# Editing a minibinder against a bacterial lysozyme

The target was a bacterial lysozyme, of an enzyme class that cleaves cell-wall peptidoglycan.

Target sequence: MKTGTKRTLQGTVGAGAAAILLNFVPQVEGTILRGYKDPIGIVTACSGHTKTAVLGRPYSPEECRRLLEADLVDHAEGVLACTPALAGHPYQLAAATSFAFNVGVGAYCRSVTARRFNAGDWAGACRAMNQADNGKPQWVWAGGQMLPGLVKRRAIEREMCETELPK

The starting design was an 82-residue minibinder: MKKLKKIKLKNGFYLKVYKDDEGNYHVVLESKKPLAPSPPGFMRDGNKWVAIFESKESAKSFIKKYLKQLVKDEDLKFLDEE

The two are predicted to dock like this:
Amino acid sequence: MKTGTKRTLQGTVGAGAAAILLNFVPQVEGTILRGYKDPIGIVTACSGHTKTAVLGRPYSPEECRRLLEADLVDHAEGVLACTPALAGHPYQLAAATSFAFNVGVGAYCRSVTARRFNAGDWAGACRAMNQADNGKPQWVWAGGQMLPGLVKRRAIEREMCETELPK
Amino acid sequence: MKKLKKIKLKNGFYLKVYKDDEGNYHVVLESKKPLAPSPPGFMRDGNKWVAIFESKESAKSFIKKYLKQLVKDEDLKFLDEE
Repeated sequence: MKTGTKRTLQGTVGAGAAAILLNFVPQVEGTILRGYKDPIGIVTACSGHTKTAVLGRPYSPEECRRLLEADLVDHAEGVLACTPALAGHPYQLAAATSFAFNVGVGAYCRSVTARRFNAGDWAGACRAMNQADNGKPQWVWAGGQMLPGLVKRRAIEREMCETELPK
Repeated sequence: MKKLKKIKLKNGFYLKVYKDDEGNYHVVLESKKPLAPSPPGFMRDGNKWVAIFESKESAKSFIKKYLKQLVKDEDLKFLDEE
């Protein structure tokens, strides 16, 4: 990329993955059209944006979408850095990016899912998004409580991941 | 899953820390009403946020870095015990 060219989500992940992410992530994250303080005191806006959030500032839906796109670019780059084979695979890249947006890029890169993508086990990578090797649900717990919203999100992300798996 | 501690935070929320069967630590933030969208890296559902750490030390570092203004040092002593 030449100096001064702004990175876009479509340019980072391709049109298919971008369409998926921009449709899915606001639905599961929610959107608040103001700057606010989160429970730990971080100034936040829209769908979890912090980098440029201003406390009390109103944000239009268009501004919120632009901020989400920028945050998704950052996460997708993190996903591609640790699992480069996902480039050109819109369903798996969208699923992994949505997953990393929720659990964190660091946690994704250390996950069984990421390791299996890097080992060429695509079906196993997708399965690990919501199922541990012992068959128990994973990435859906807050302490001892299974959270229904996470169960639903992981299942959708796994289904997305399992769509049109490479050979 | 072992409950290790429940702490009432200065802002009225609860901090709960658990250790799961794989040895990972769950740092759970809980409120009385649904939480706003969280920064990336916190899994949120309704009134709970959760972040998961592979060690006691990383969980402690997170709590001290982001929650120090809400949590008293003596409430974190359970993370110093073997």

The site included target residues Tyr36 to Ile42, the region around Phe101 and Asn102, Arg110, and the stretch from Trp139 to Leu150. No experiment stands behind the structures or binding outcomes; all are predictions. Each step edited the best design so far, called the reference. Edited positions belong to the binder, and their contact partners to the target.

## Step 1: Met43→Gln + Leu67→Trp

Met43, on a strand, rested against Asn102, Val103 and Leu150; helical Leu67 touched Ile40. With these edits, the complex was predicted to be far more loosely bound. No reliable pose emerged. Added polarity at 43 or bulk at 67 could have disturbed these largely nonpolar contacts.

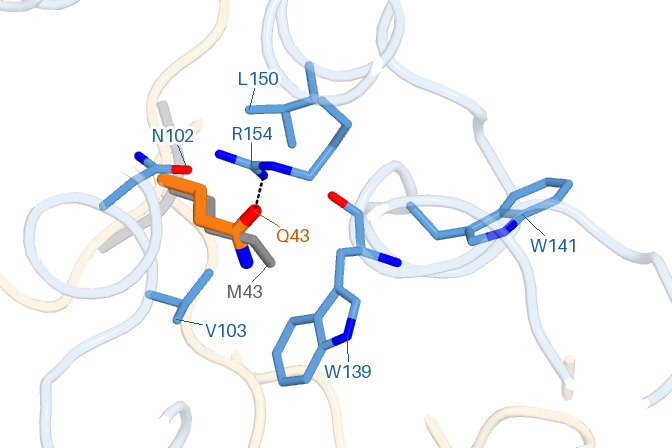
Met43→Gln near Asn102, Val103 and Leu150, with the old side chain gray, the new one orange and target residues blue. These views use one predicted model apiece and draw its polar contacts as dashes; some don't hold up in repeat predictions, and the text doesn't count them.

## Step 2: Lys48→Trp

Lys48, on a strand, hydrogen-bonded to Gln145 and lay against Leu147. The edited binder was predicted to grip about as well, and was not kept. Tryptophan covered Ala142, Gln145 and Leu147, perhaps trading the hydrogen bond for packing of similar value.

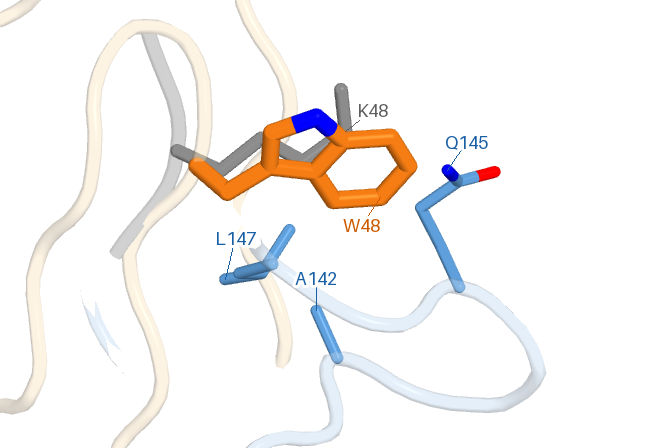
Lys48→Trp beside Ala142, Gln145 and Leu147.

## Step 3: Asp45→Phe

Strand residue Asp45 touched Leu147 and Gly149 and hydrogen-bonded to the Gly149 backbone. In the prediction, this variant fell far short of the reference. Its placement was uncertain. Phenylalanine cannot supply that side-chain bond and may have been too large.

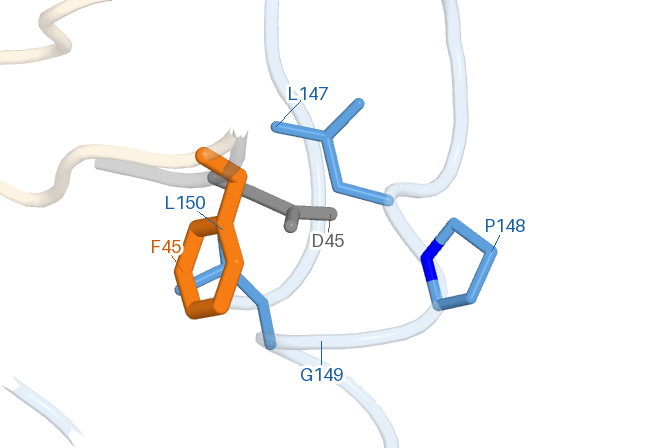
Asp45→Phe beside Leu147, Gly149 and Leu150.

## Step 4: Pro39→Ile + Glu54→Tyr

In the binder's loops, Pro39 touched Thr50 and Glu54 formed a salt bridge with Arg110. Predicted binding weakened, leaving no dependable pose. Crowding by branched isoleucine or loss of the charge pair may have contributed.

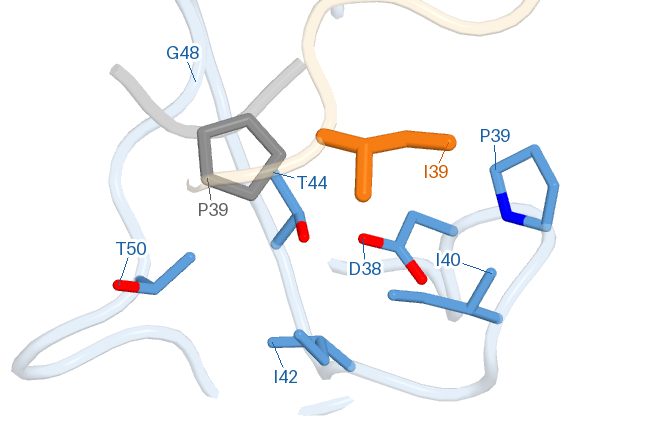
Pro39→Ile near the target's Asp38, Ile42 and Thr50.

## Step 5: Pro37→Thr + Glu54→Tyr

Loop residue Pro37 contacted Glu29, Gly30, Ile32 and Ser47, and its backbone bonded to Tyr36; Glu54 paired with Arg110. The computed verdict was neutral, so the reference stood. Thr37 touched Ile32 and hydrogen-bonded to Tyr36, while Tyr54 lay against Arg110 and bonded to the Ala107 backbone. The salt bridge thus seemed replaceable, making isoleucine the likelier problem in step 4.

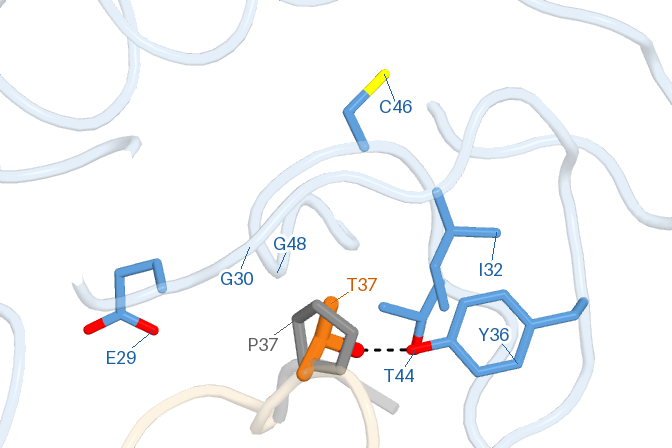
Pro37→Thr near Glu29, Ile32 and Tyr36.

## Step 6: Pro37→Tyr

Pro37 again started among Glu29, Gly30, Ile32, Tyr36 and Ser47. With tyrosine, the modelled complex seemed more loosely bound. No pose could be trusted. A space that accepted proline and threonine was probably too tight for an aromatic ring.

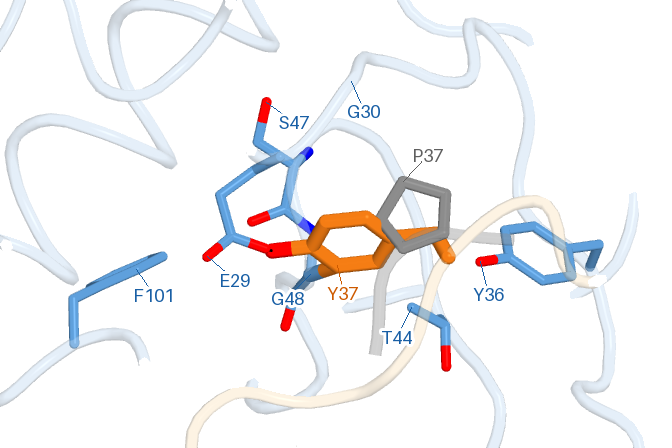
Pro37→Tyr near Glu29, Gly30, Tyr36 and Ser47.

## Step 7: Tyr66→Met

Tyr66, on the binder's helix, leaned on Ile42. This binder's expected grip was about the same, and the edit was dropped. Methionine touched Ile40 instead, apparently exchanging one hydrophobic contact for another.

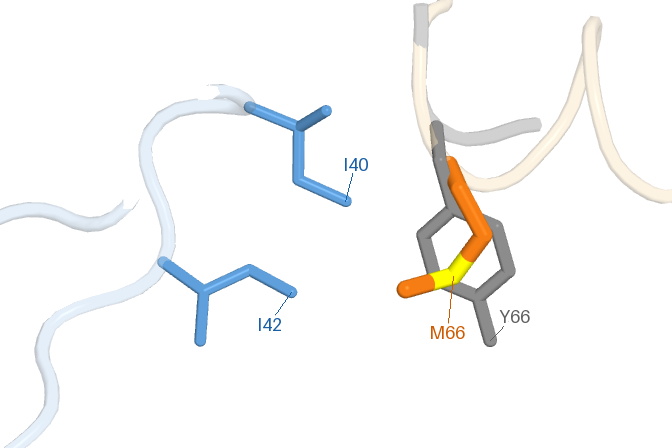
Tyr66→Met beside Ile40 and Ile42.

## Step 8: Pro39→Ala + Phe42→His

Pro39 touched Thr50, and Phe42, in the same loop, only grazed Asn102. The pair was predicted to outperform the reference and was carried forward. Ala39 met Ile42 and hydrogen-bonded through its backbone to Asp38, while His42 bonded backbone to backbone with Asn102. Replacing proline frees a backbone NH, which may have helped anchor the loop, but neither edit was tested alone.

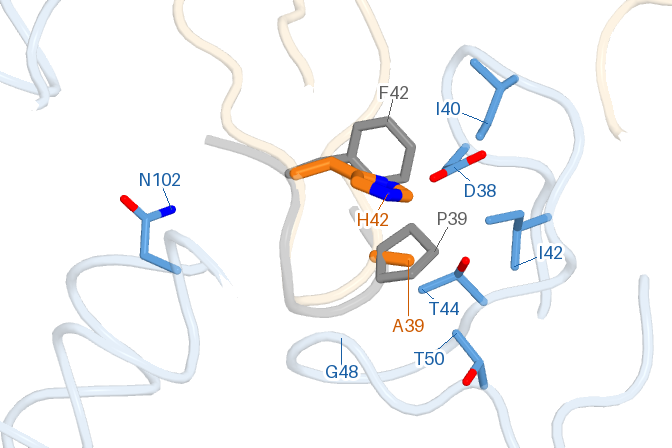
Pro39→Ala + Phe42→His near Asp38, Ile42 and Asn102.

## Step 9: Val28→Glu + Pro37→Glu

Strand residue Val28 rested on Ala142; Pro37 now touched Ile32 and Tyr36, retaining its backbone bond. Computed binding weakened sharply, and no credible pose was found. Either carboxylate may have been costly to bury against nonpolar surface.

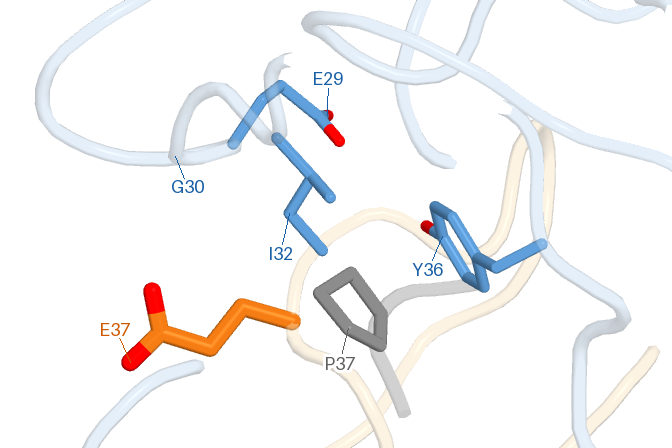
Pro37→Glu near Glu29, Ile32 and Tyr36.

## Step 10: Tyr66→His

Tyr66 now contacted both Ile40 and Ile42. The predicted verdict was favorable, and this design became the reference. Histidine kept both partners. Elsewhere, binder Lys48 gained Ala142 and Ile52 gained Trp139, while His26 lost Gly143. The smaller ring may have let the binder settle differently, though its own contacts did not explain the gain.

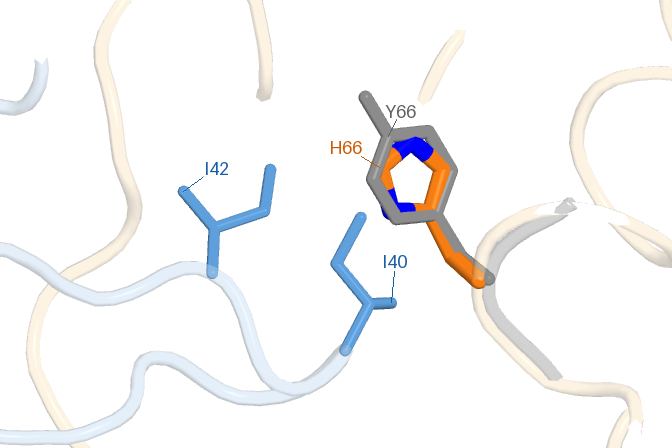
Tyr66→His beside Ile40 and Ile42.

## Step 11: Lys48→Ile

Lys48 touched Ala142, Gln145 and Leu147 and hydrogen-bonded to Gln145. With isoleucine, the predicted complex seemed just as tightly bound, so lysine stayed. Ile48 touched only Gln145 and Leu147, suggesting that the side-chain bond was dispensable but hydrophobicity alone was no advantage.

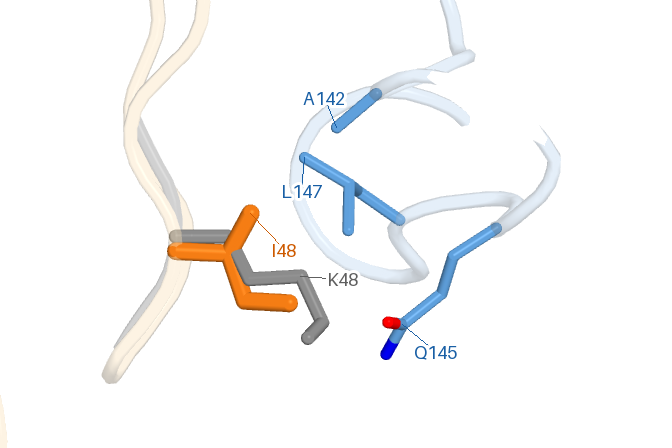
Lys48→Ile beside Ala142, Gln145 and Leu147.

## Step 12: Lys48→Trp

Lys48 began with the same three partners and its Gln145 bond. The edited binder was predicted to grip better and became the reference. Tryptophan spanned Ala142, Gln145 and Leu147, plausibly covering them more fully than lysine or isoleucine. It had the same partners in the neutral step 2, so its benefit apparently depended on the edits adopted since.

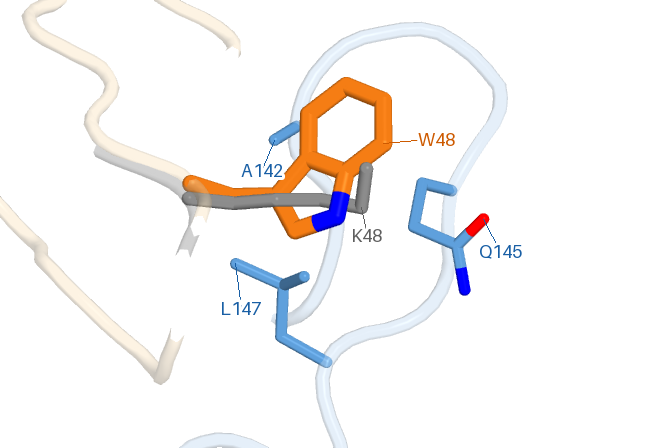
Lys48→Trp beside Ala142, Gln145 and Leu147.

## Step 13: Arg44→Ile + Ile52→Val

On neighboring strands, Arg44 brushed the target's Pro39 and Ile52 rested on Trp139. The variant matched the reference computationally and was set aside. Ile44 only skimmed Pro39 and Leu150, and Val52 skimmed Arg110 and Trp139. Binder Met43 gained contact with Trp139, possibly offsetting the lighter packing.

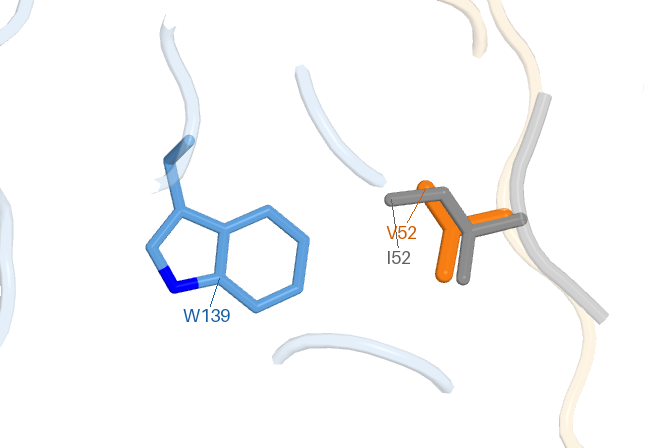
Ile52→Val beside Trp139.

## Step 14: Glu22→Leu

Loop residue Glu22 formed a salt bridge with Arg115. Predicted binding was essentially unchanged, and glutamate was retained. Leucine found no lasting partner, so the bridge probably contributed little, as is common for solvent-exposed charge pairs.

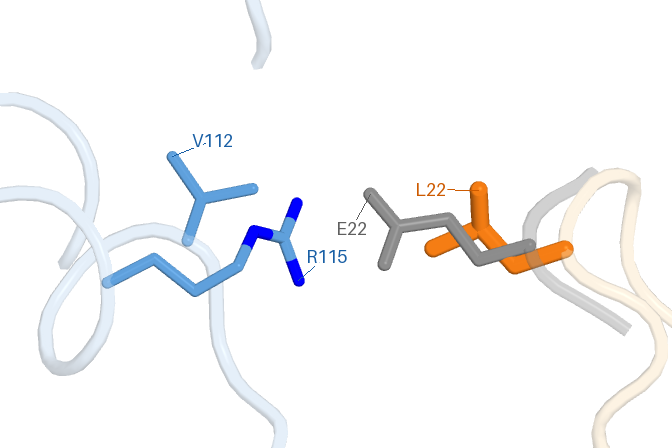
Glu22→Leu near Val112 and Arg115.

## Step 15: Asp45→Thr + Glu54→Ser

Asp45 touched Leu147 and bonded to the Gly149 backbone; Glu54 paired with Arg110. The computed verdict was strongly unfavorable, with no reliable pose. Steps 3 and 5 pointed to losing Asp45 as the likelier cause, although serine may also have been too short to reach Arg110.

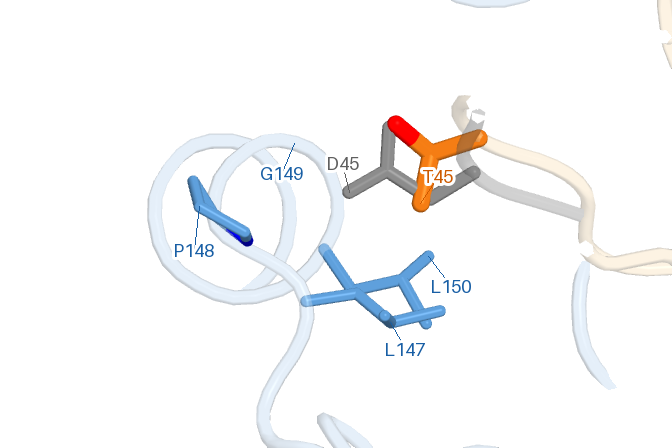
Asp45→Thr beside Leu147, Gly149 and Leu150.

## Step 16: Asn24→Glu + Ile52→Val

Strand residue Asn24 made only slight contact with Arg110, and Ile52 lay on Trp139. With both edits, the modelled complex seemed more tightly bound, and they were kept. Glu24 formed a salt bridge with Arg110, while Val52 maintained the Trp139 contact. The new charge pair was a plausible explanation, but it was not isolated.

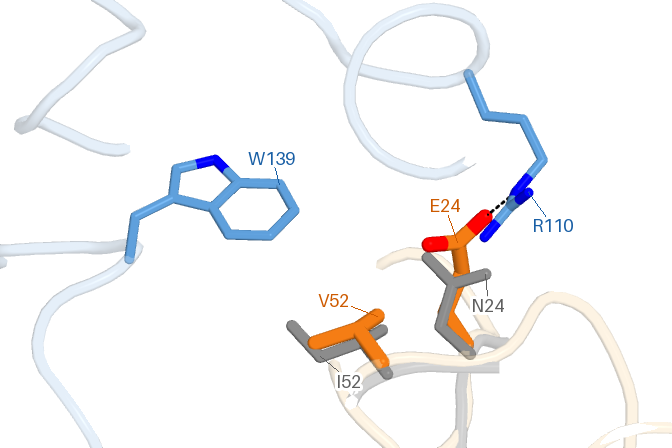
Asn24→Glu + Ile52→Val near Arg110 and Trp139.

## Step 17: Trp48→Phe + Glu54→Asp

Trp48 covered Ala142, Gln145 and Leu147; Glu54 now touched Arg110 without a salt bridge. This binder was expected to grip about equally, leaving the reference in place. Both replacements kept the same partners, suggesting that a smaller aromatic ring and a shorter acid sufficed.

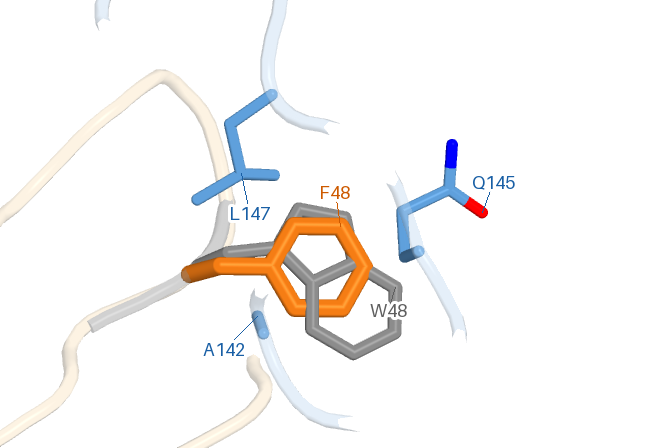
Trp48→Phe beside Ala142, Gln145 and Leu147.

## The best design

The step 16 design was best overall, with a confidently modelled interface and far better predicted binding than the start. It carried Asn24→Glu + Pro39→Ala + Phe42→His + Lys48→Trp + Ile52→Val + Tyr66→His.

Final sequence: MKKLKKIKLKNGFYLKVYKDDEGEYHVVLESKKPLAPSAPGHMRDGNWWVAVFESKESAKSFIKKHLKQLVKDEDLKFLDEE

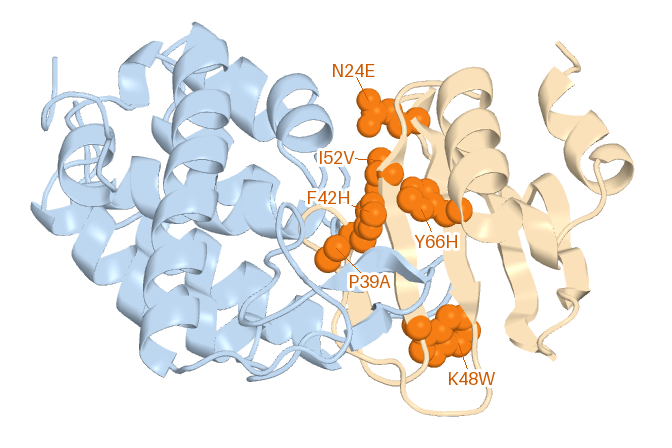
The final complex, with the target pale blue, the binder pale orange and side chains differing from the start as orange spheres.

## What the target wanted from a binder

The predictions favored a binder loop at positions 37 to 42 that bonded through its backbone to the target's Tyr36, Asp38, Phe101 and Asn102. Compact side chains suited it: proline or threonine at 37, and alanine at 39 together with histidine at 42. Asp45, bonded to the Gly149 backbone, appeared especially important, since both variants lacking it fared far worse.

Around these polar anchors, the models favored nonpolar packing: Met43 against Val103 and Leu150, Val28 against Ala142, Val52 against Trp139, and Leu67 against Ile40. Position 48 suited an aromatic ring over Ala142, Gln145 and Leu147 once the earlier edits were in place. At 66, histidine was preferred to tyrosine beside Ile40 and Ile42. An acid at 24 complemented Arg110, whereas the salt bridges from 22 and 54 seemed optional.

The predictions argued against an aromatic ring at 37 and against replacing Asp45. Less certainly, because these edits came in pairs, they discouraged branched bulk at 39, charge at 28 or 37, a polar residue at 43, and tryptophan at 67.